# Side-chain replacements in a nanobody against a MerR family regulator

The target is a bacterial MerR family transcriptional regulator, or one domain of it: MKTIDLQAFLLDSRIERVVLERWIARRWVLSIDDDGQPVLTDADAARACFIRDLTRDFGVNDEGIDLVLHLVDQLHGLRRMLADVRVQLDTVSPGQRDSTG

The starting nanobody, numbered sequentially rather than by an antibody scheme, is: QVQLQESGGGLVQSGGSLRLSCAASRNISDFLQMGWYRQAPGNQRELVASILSGGITRYVDSVKGRFTISRDIAENTVYLQMNSLNPEDTAVYYCKGTDFGDGGLVSYWGKGTQVTVSS

This is the structural model for those sequences.
């Protein structure tokens, strides 16, 4: 996970600094504070752009954003869990899901 | 690694039509959002059309009624049908998709396809 150049990101995304700080305060975007400056990874930047798109382009209100982000995080967690189960099945007996030892 | 590959760009006369395609290396039904952006020389990249995973679409005002974004899930392809083209539509068109990577959300971008509209 790479940290990003915050000034370049804000310019390119057209997200105002105060808006991003508000999203961080609401825990919509996670960041590590470094000497009074937020530090974002590329994943954090993608999340901020997603929130921007939902609000600016699709008119989703704050309550809707909060719900969507919660559901997206649950989906990500479930997808990771499923991927781990598939790897375990493949390493034990690829293609033999019903075989008994 | 997800890859997005645009095609369908080219030179067309004013009033003409083009259909852009964006082929994805991953099932496009997994993307939270996909869209088309464009960048003319000297300008910042701007949204053209976007589609959410549930099918709701949005367009920038300058293309409403002329452009249509659509998906073919079986072909893993997103399309932009561009009708009634005018020279101000001249730009490099980029496909974007938002989905999960290993460490959270990732914005994936294609390399772009040139659309040139002559008067």
């Amino acid at each position: 996970m790479k940290t990003i150049d915050l000034q370049a990101f804000l310019l390119d995304s057209r997200i105002e600094r105060v808006v991003l700080e508000r999203w961080i305060a609401r825990r919509w975007v996670l960041s590590i504070d470094d000497d009074g400056q937020p530090v974002l990874t590329d994943a954090d930047a993608a999340r901020a752009c997603f929130i921007r798109d939902l609000t600016r382009d699709f008119g989703v209100n704050d309550e809707g954003i909060d719900l969507v982000l919660h559901l997206v995080d649950q989906l990500h967690g479930l997808r990771r869990m499923l991927a781990d189960v598939r790897v375990q099945l493949d390493t034990v007996s690829p293609g033999q899901r019903d075989s008994t030892g | 690694q997800v890859q997005l590959q645009e095609s369908g760009g080219g030179l067309v006369q004013s009033g003409g039509s083009l259909r852009l395609s964006c082929a994805a290396s991953r099932n496009i039904s997994d993307f939270l959002q996909m869209g088309w952006y464009r960048q003319a020389p000297g300008n910042q990249r701007e949204l053209v059309a976007s589609i959410l995973s549930g099918g709701i679409t949005r367009y920038v005002d300058s293309v409403k009624g002329r452009f249509t974004i659509s998906r073919d899930i079986a072909e893993n392809t997103v399309y932009l049908q561009m009708n009634s083209l005018n020279p101000e539509d001249t730009a490099v068109y980029y496909c974007k998709g938002t989905d999960f990577g290993d460490g959270g959300l990732v914005s994936y971008w294609g390399k772009g396809t040139q659309v040139t509209v002559s008067s």

All structures and outcomes here come from computation, not from experiment.

## Trial 1: Ser107→Thr

The Ser107→Thr variant is predicted to associate more readily than the starting binder and becomes the baseline. Both side chains at this CDR3 position only graze the target's Ala46, and elsewhere the binder's Arg58 loses its hold on target Asp57. The contacts do not explain the gain.

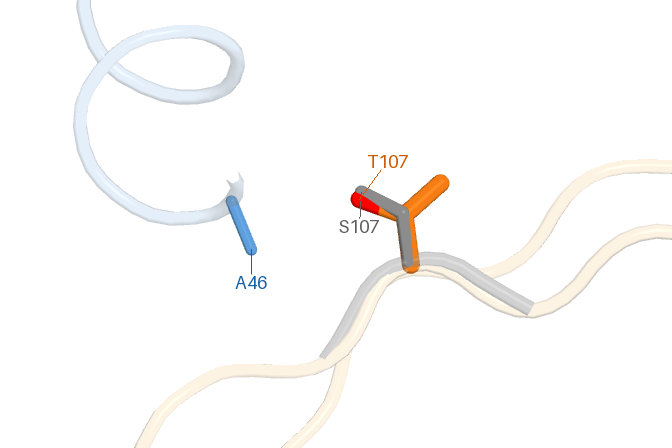
Ser107→Thr near target Ala46, with the old side chain gray, the new one orange and target residues blue. Dashes in these pictures mark polar contacts in a single prediction; the discussion ignores those that don't recur across predictions.

## Trial 2: Ser50→His/Leu52→Asp

This variant loses much of its predicted affinity. In the baseline, both CDR2 residues rest against the target's Phe58, and Leu52 also meets target Leu54. The variant cannot be placed reliably. A carboxylate probably suits this nonpolar patch poorly, though the bulkier histidine may contribute.

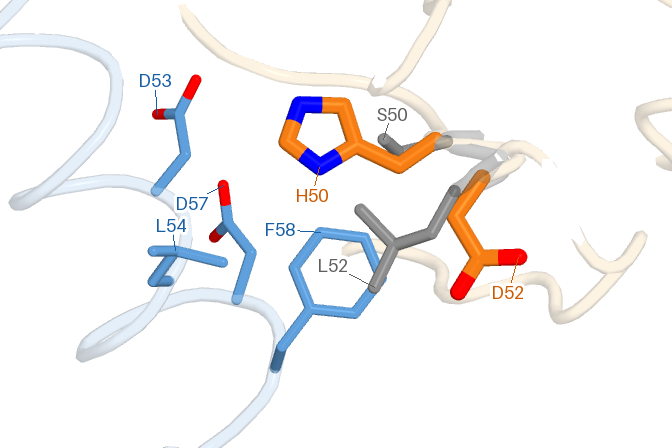
Ser50→His/Leu52→Asp with target Asp53, Leu54, Asp57 and Phe58.

## Trial 3: Arg58→Tyr/Phe100→Thr

Grafting this pair onto the baseline improves its predicted grip, and both replacements are carried forward. In CDR2, Arg58 lies against the target's Phe58, whereas tyrosine covers Asp57 as well. In CDR3, Thr100 gives up the phenylalanine's contact with target Val72, keeps His76 and hydrogen-bonds to Arg79. Broader aromatic packing or the new hydrogen bond could be responsible; the trial does not separate them.

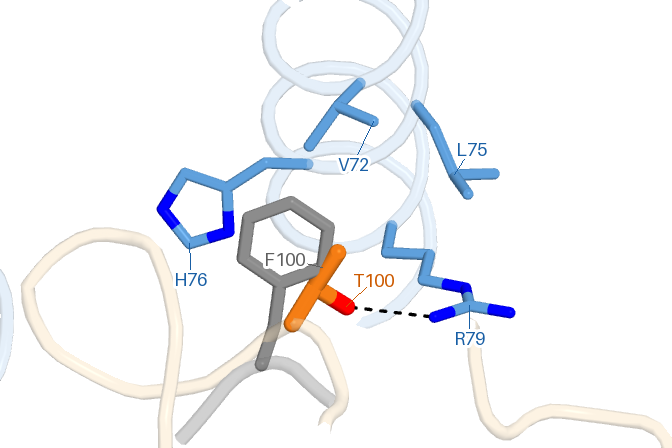
Phe100→Thr with target Val72, Leu75, His76 and Arg79.

## Trial 4: Tyr58→Ile

The isoleucine variant is expected to associate far less readily than the baseline. Tyrosine spans the target's Asp57 and Phe58, but with isoleucine no dependable binding arrangement emerges. Hydrophobicity alone seems insufficient: a short, branched side chain may lack the ring's reach and flat face.

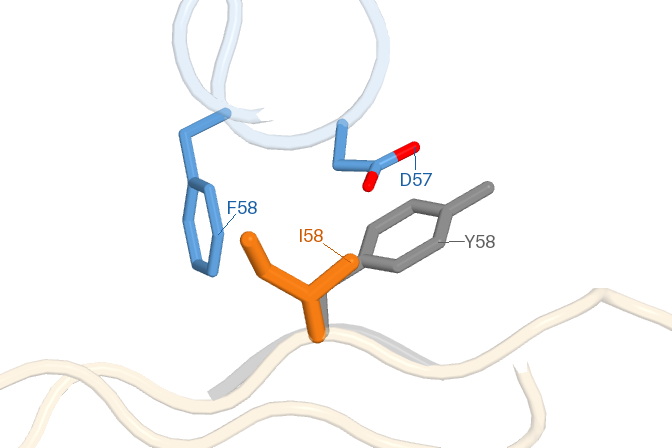
Tyr58→Ile laid onto the earlier design's pose, with target Asp57 and Phe58.

## Trial 5: Thr98→Phe/Thr100→Tyr

The binder's computed affinity falls sharply. Beforehand, Thr98 in CDR3 just brushes the target's Phe50, while Thr100 contacts His76 and bonds to Arg79. The variant's position is uncertain. Since an earlier design accommodates phenylalanine at 100, a ring there is not itself the likely problem; crowding at 98 or the added hydroxyl might be.

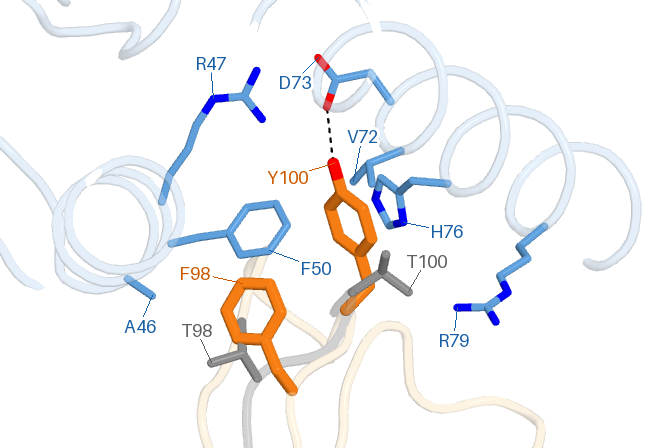
Thr98→Phe/Thr100→Tyr with target Ala46, Arg47, Phe50, Val72, His76 and Arg79.

## Trial 6: Lys96→Glu/Asp99→Gln

Adding these CDR3 replacements greatly loosens the modelled grip. Lys96 forms a salt bridge with the target's Asp53, despite lying near the like-charged Arg52, and Asp99 pairs with target Arg79. The variant has no trustworthy placement. Glutamate might complement Arg52 but would repel Asp53, and glutamine cannot form a salt bridge, so either change could matter.

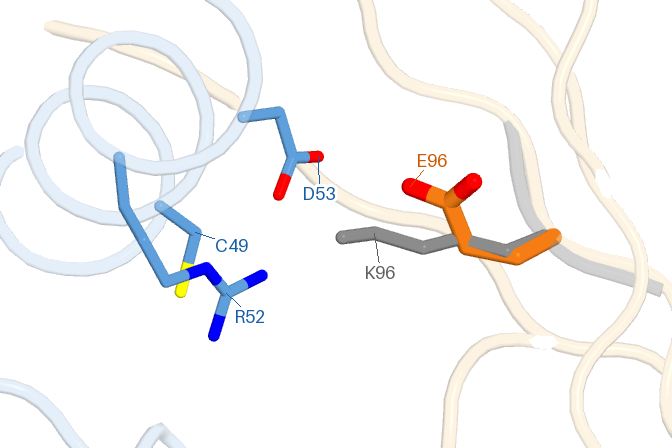
Lys96→Glu laid onto the earlier design's pose, with target Cys49, Arg52 and Asp53.

## Trial 7: Gln33→Ser/Ser50→Val/Tyr58→His/Gly101→Asn

This variant is predicted to associate much less readily, and its docking is unresolved. In the baseline, Gln33 in CDR1 hydrogen-bonds to the target's Asp53, and Tyr58 covers target Asp57 and Phe58. The binder's Ser50 and Gly101 merely skim target Phe58 and His76, respectively. Shortening residues 33 and 58 plausibly weakens both supports, but no single replacement can be blamed.

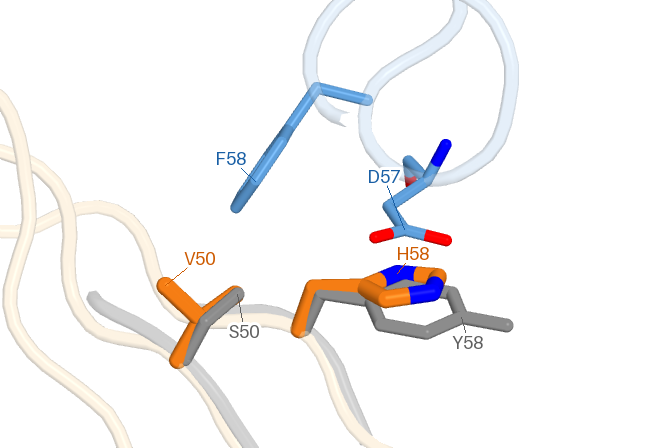
Ser50→Val/Tyr58→His laid onto the earlier design's pose, with target Asp57 and Phe58.

## Trial 8: Asp99→Tyr/Gly103→Trp

The variant loses predicted affinity. Tyr99 abandons the salt bridge to the target's Arg79 and finds no lasting partner. Trp103, also in CDR3, reaches target Arg80, whereas glycine only brushed Met1 and Ala43. Elsewhere, the binder's Asp30 loses its backbone hydrogen bond to Arg79, and its Leu32 leaves target Val72. The bulky additions may gain contact at the expense of the existing fit.

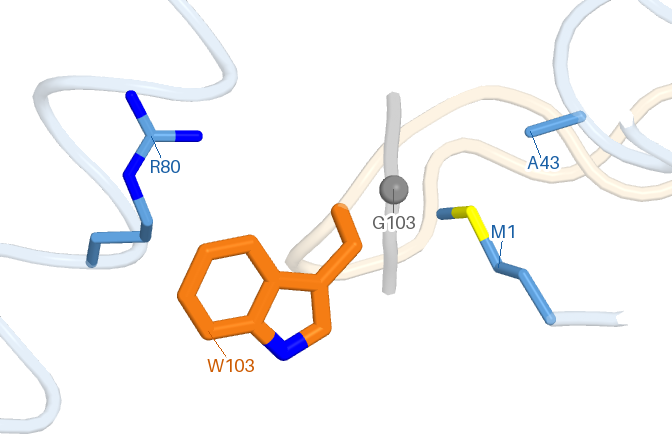
Asp99→Tyr/Gly103→Trp, showing the Gly103→Trp site with target Met1, Ala43 and Arg80.

## Trial 9: Tyr58→Asp/Asp102→Leu

Introducing this pair severely weakens the computed grip, leaving no credible bound arrangement. The binder's Asp102 in CDR3 has only marginal contact with target Ala43, whereas its Tyr58 covers target Asp57 and Phe58. Exchanging that ring for a negative charge beside Asp57 is the likelier cause, though it is not tested alone.

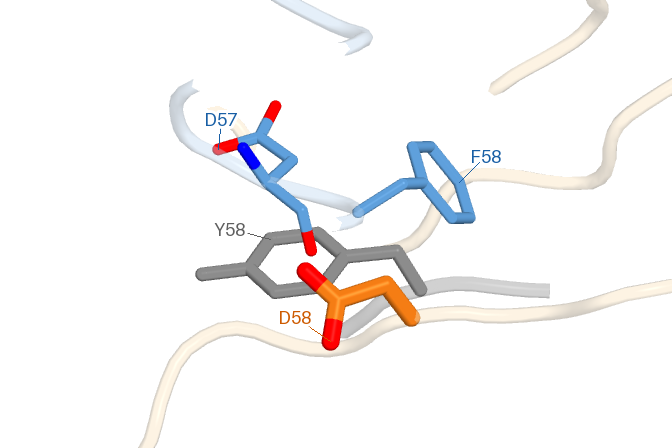
Tyr58→Asp with target Asp57 and Phe58.

## Trial 10: Asp30→Gln/Tyr58→Asn/Thr98→Val/Gly104→Leu

This variant is expected to associate less readily than the baseline. Gln30 in CDR1 forfeits the aspartate's salt bridge and backbone hydrogen bond to target Arg79, while Asn58 still meets target Asp57 and Phe58. Val98 and Leu104 turn glancing contacts into packing against target Phe50 and His76, respectively. These additions do not yield a net gain, perhaps because asparagine offers less surface than tyrosine.

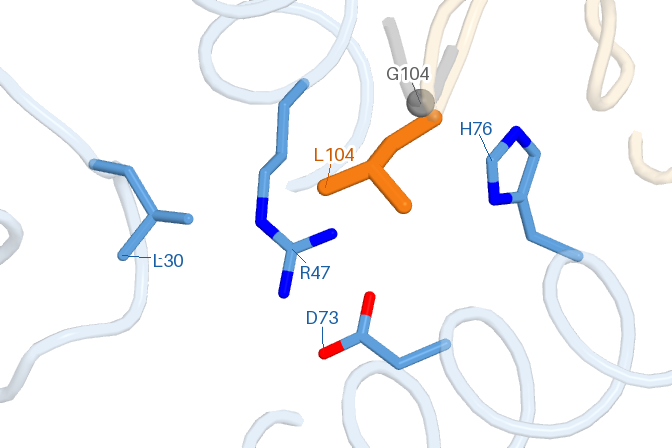
Gly104→Leu with target Leu30, Arg47, Asp73 and His76.

## Trial 11: Asp30→Gln/Ser53→Ala/Asp99→Ser/Thr100→Phe

The variant gains predicted affinity and becomes the baseline. Gln30 and Ser99 both surrender salt bridges to the target's Arg79, and binder position 53 in CDR2 has no stable contact before or after. Phe100 replaces threonine's His76 contact and Arg79 hydrogen bond with packing across target Val72, Leu75, His76 and Arg79. That broad contact with a helix may outweigh the lost charge pairs, although the replacements act together.

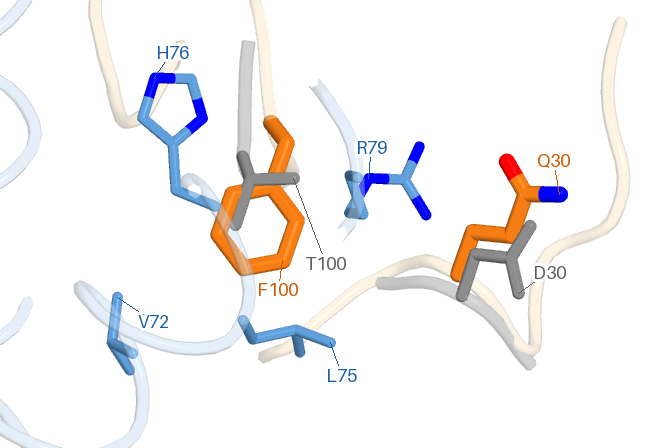
Asp30→Gln/Thr100→Phe with target Val72, Leu75, His76 and Arg79.

## Trial 12: Gln30→Asp

Putting aspartate back leaves the predicted grip essentially unchanged, so Gln30 stays. Glutamine hardly reaches the target's Arg79, whereas aspartate restores a salt bridge. The pair seems to add little, possibly because its attraction is offset by the cost of shedding water from both charges.

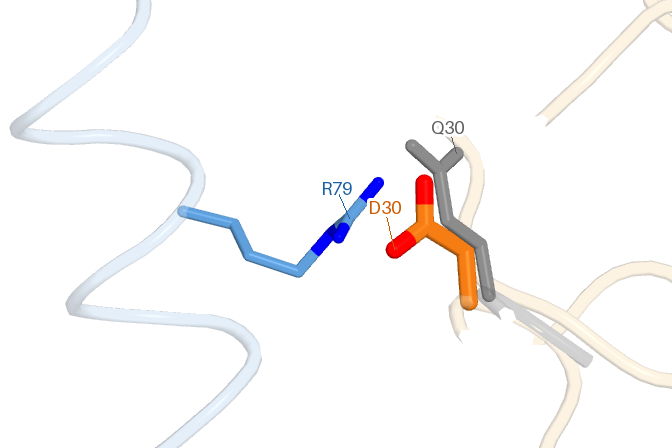
Gln30→Asp with target Arg79.

## Trial 13: Arg26→Gly

The glycine variant is predicted to associate about as readily as the baseline, which is retained. Arg26 in CDR1 lies near the target's like-charged Arg79, while glycine makes no persistent contact. Any repulsion relieved here appears to be minor.

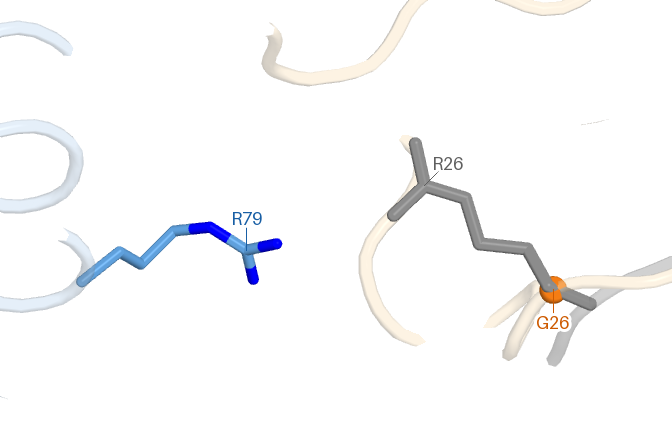
Arg26→Gly with target Arg79.

## Trial 14: Leu52→Gln/Ile56→Met

This variant suffers a large loss of computed affinity. Both CDR2 positions still contact the target's Phe58, but Gln52 lacks leucine's contact with target Leu54. The binder's Gln33 also loses its hydrogen bond to target Asp53. A polar amide probably covers this hydrophobic patch poorly, though methionine may share responsibility.

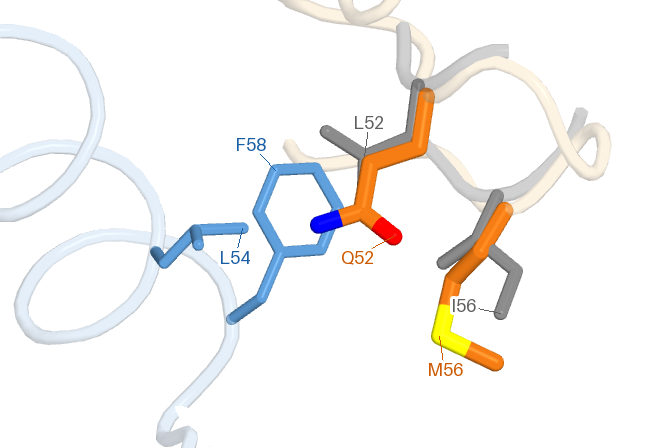
Leu52→Gln/Ile56→Met with target Leu54 and Phe58.

## Trial 15: Leu52→Lys

Placing lysine in the baseline drastically loosens its predicted grip. Leucine nestles against the target's Leu54 and Phe58, while the lysine variant cannot be positioned with any certainty. This single replacement, alongside the aspartate and glutamine variants, suggests that the site needs a nonpolar side chain, despite the target's acidic residues nearby.

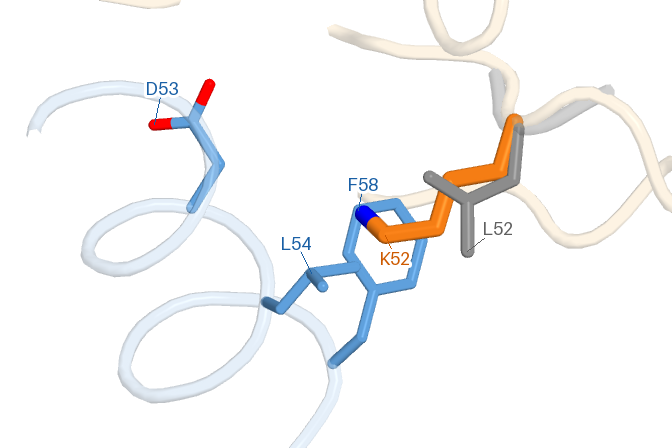
Leu52→Lys laid onto the earlier design's pose, with target Asp53, Leu54 and Phe58.

## Trial 16: Arg26→Ser/Ile56→Thr/Tyr58→Lys/Gly104→Leu

This variant is expected to associate far less readily. Ser26 removes the charge near target Arg79, and Leu104 makes fuller contact with target His76 than glycine does. Thr56 still touches the target's Phe58, as does Lys58, which also keeps Asp57. In the framework, the binder's Gln44 loses a hydrogen bond to the backbone of target Leu11. The more polar CDR2 surface may be at fault, but the contacts do not settle it.

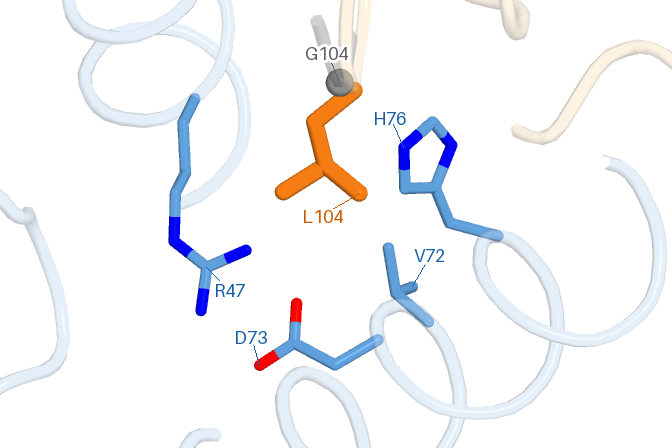
Gly104→Leu with target Arg47, Val72, Asp73 and His76.

## The final design

The best design is that of trial 11, carrying Asp30→Gln/Ser53→Ala/Arg58→Tyr/Asp99→Ser/Ser107→Thr relative to the start. It is predicted to bind far better than the starting nanobody, with a confidently modelled interface.

Its sequence is: QVQLQESGGGLVQSGGSLRLSCAASRNISQFLQMGWYRQAPGNQRELVASILAGGITYYVDSVKGRFTISRDIAENTVYLQMNSLNPEDTAVYYCKGTSFGDGGLVTYWGKGTQVTVSS

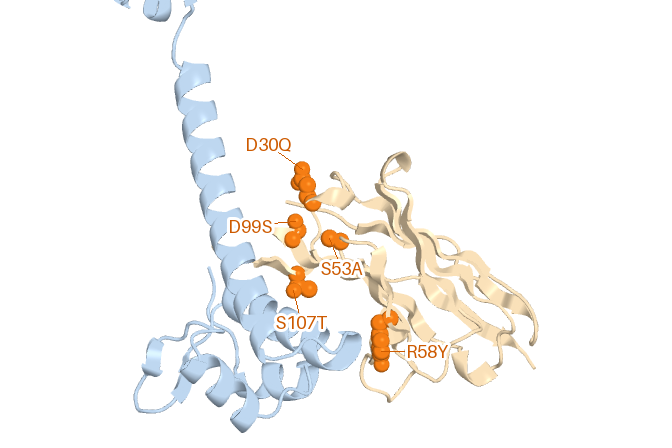
The final complex, with the target pale blue, the binder pale orange and side chains that differ from the start as orange spheres.

## What the target wants from a binder

The predictions favor nonpolar coverage of two helical patches. Around the target's Leu54, Asp57 and Phe58, the binder does best with Leu52, Ile56 and an aromatic Tyr58. The target's Val72, Leu75, His76 and Arg79 accommodate the binder's Phe100, although threonine also serves in one combination. Binder Leu32 and Leu105, never varied, extend the packing over target Phe50 and Val72.

Polar support comes from binder Gln33 and Lys96 at target Asp53, and from binder Gln44 at target Leu11, Asp12 and Arg14, though none is tested alone. Salt bridges to target Arg79 appear dispensable.

The predictions disfavor polar or charged residues at binder position 52 and replacing Tyr58 with isoleucine. With less certainty, because other replacements accompany them, they also argue against the other substitutes tried for Tyr58, charge reversal at 96 and large rings at 98 or 103.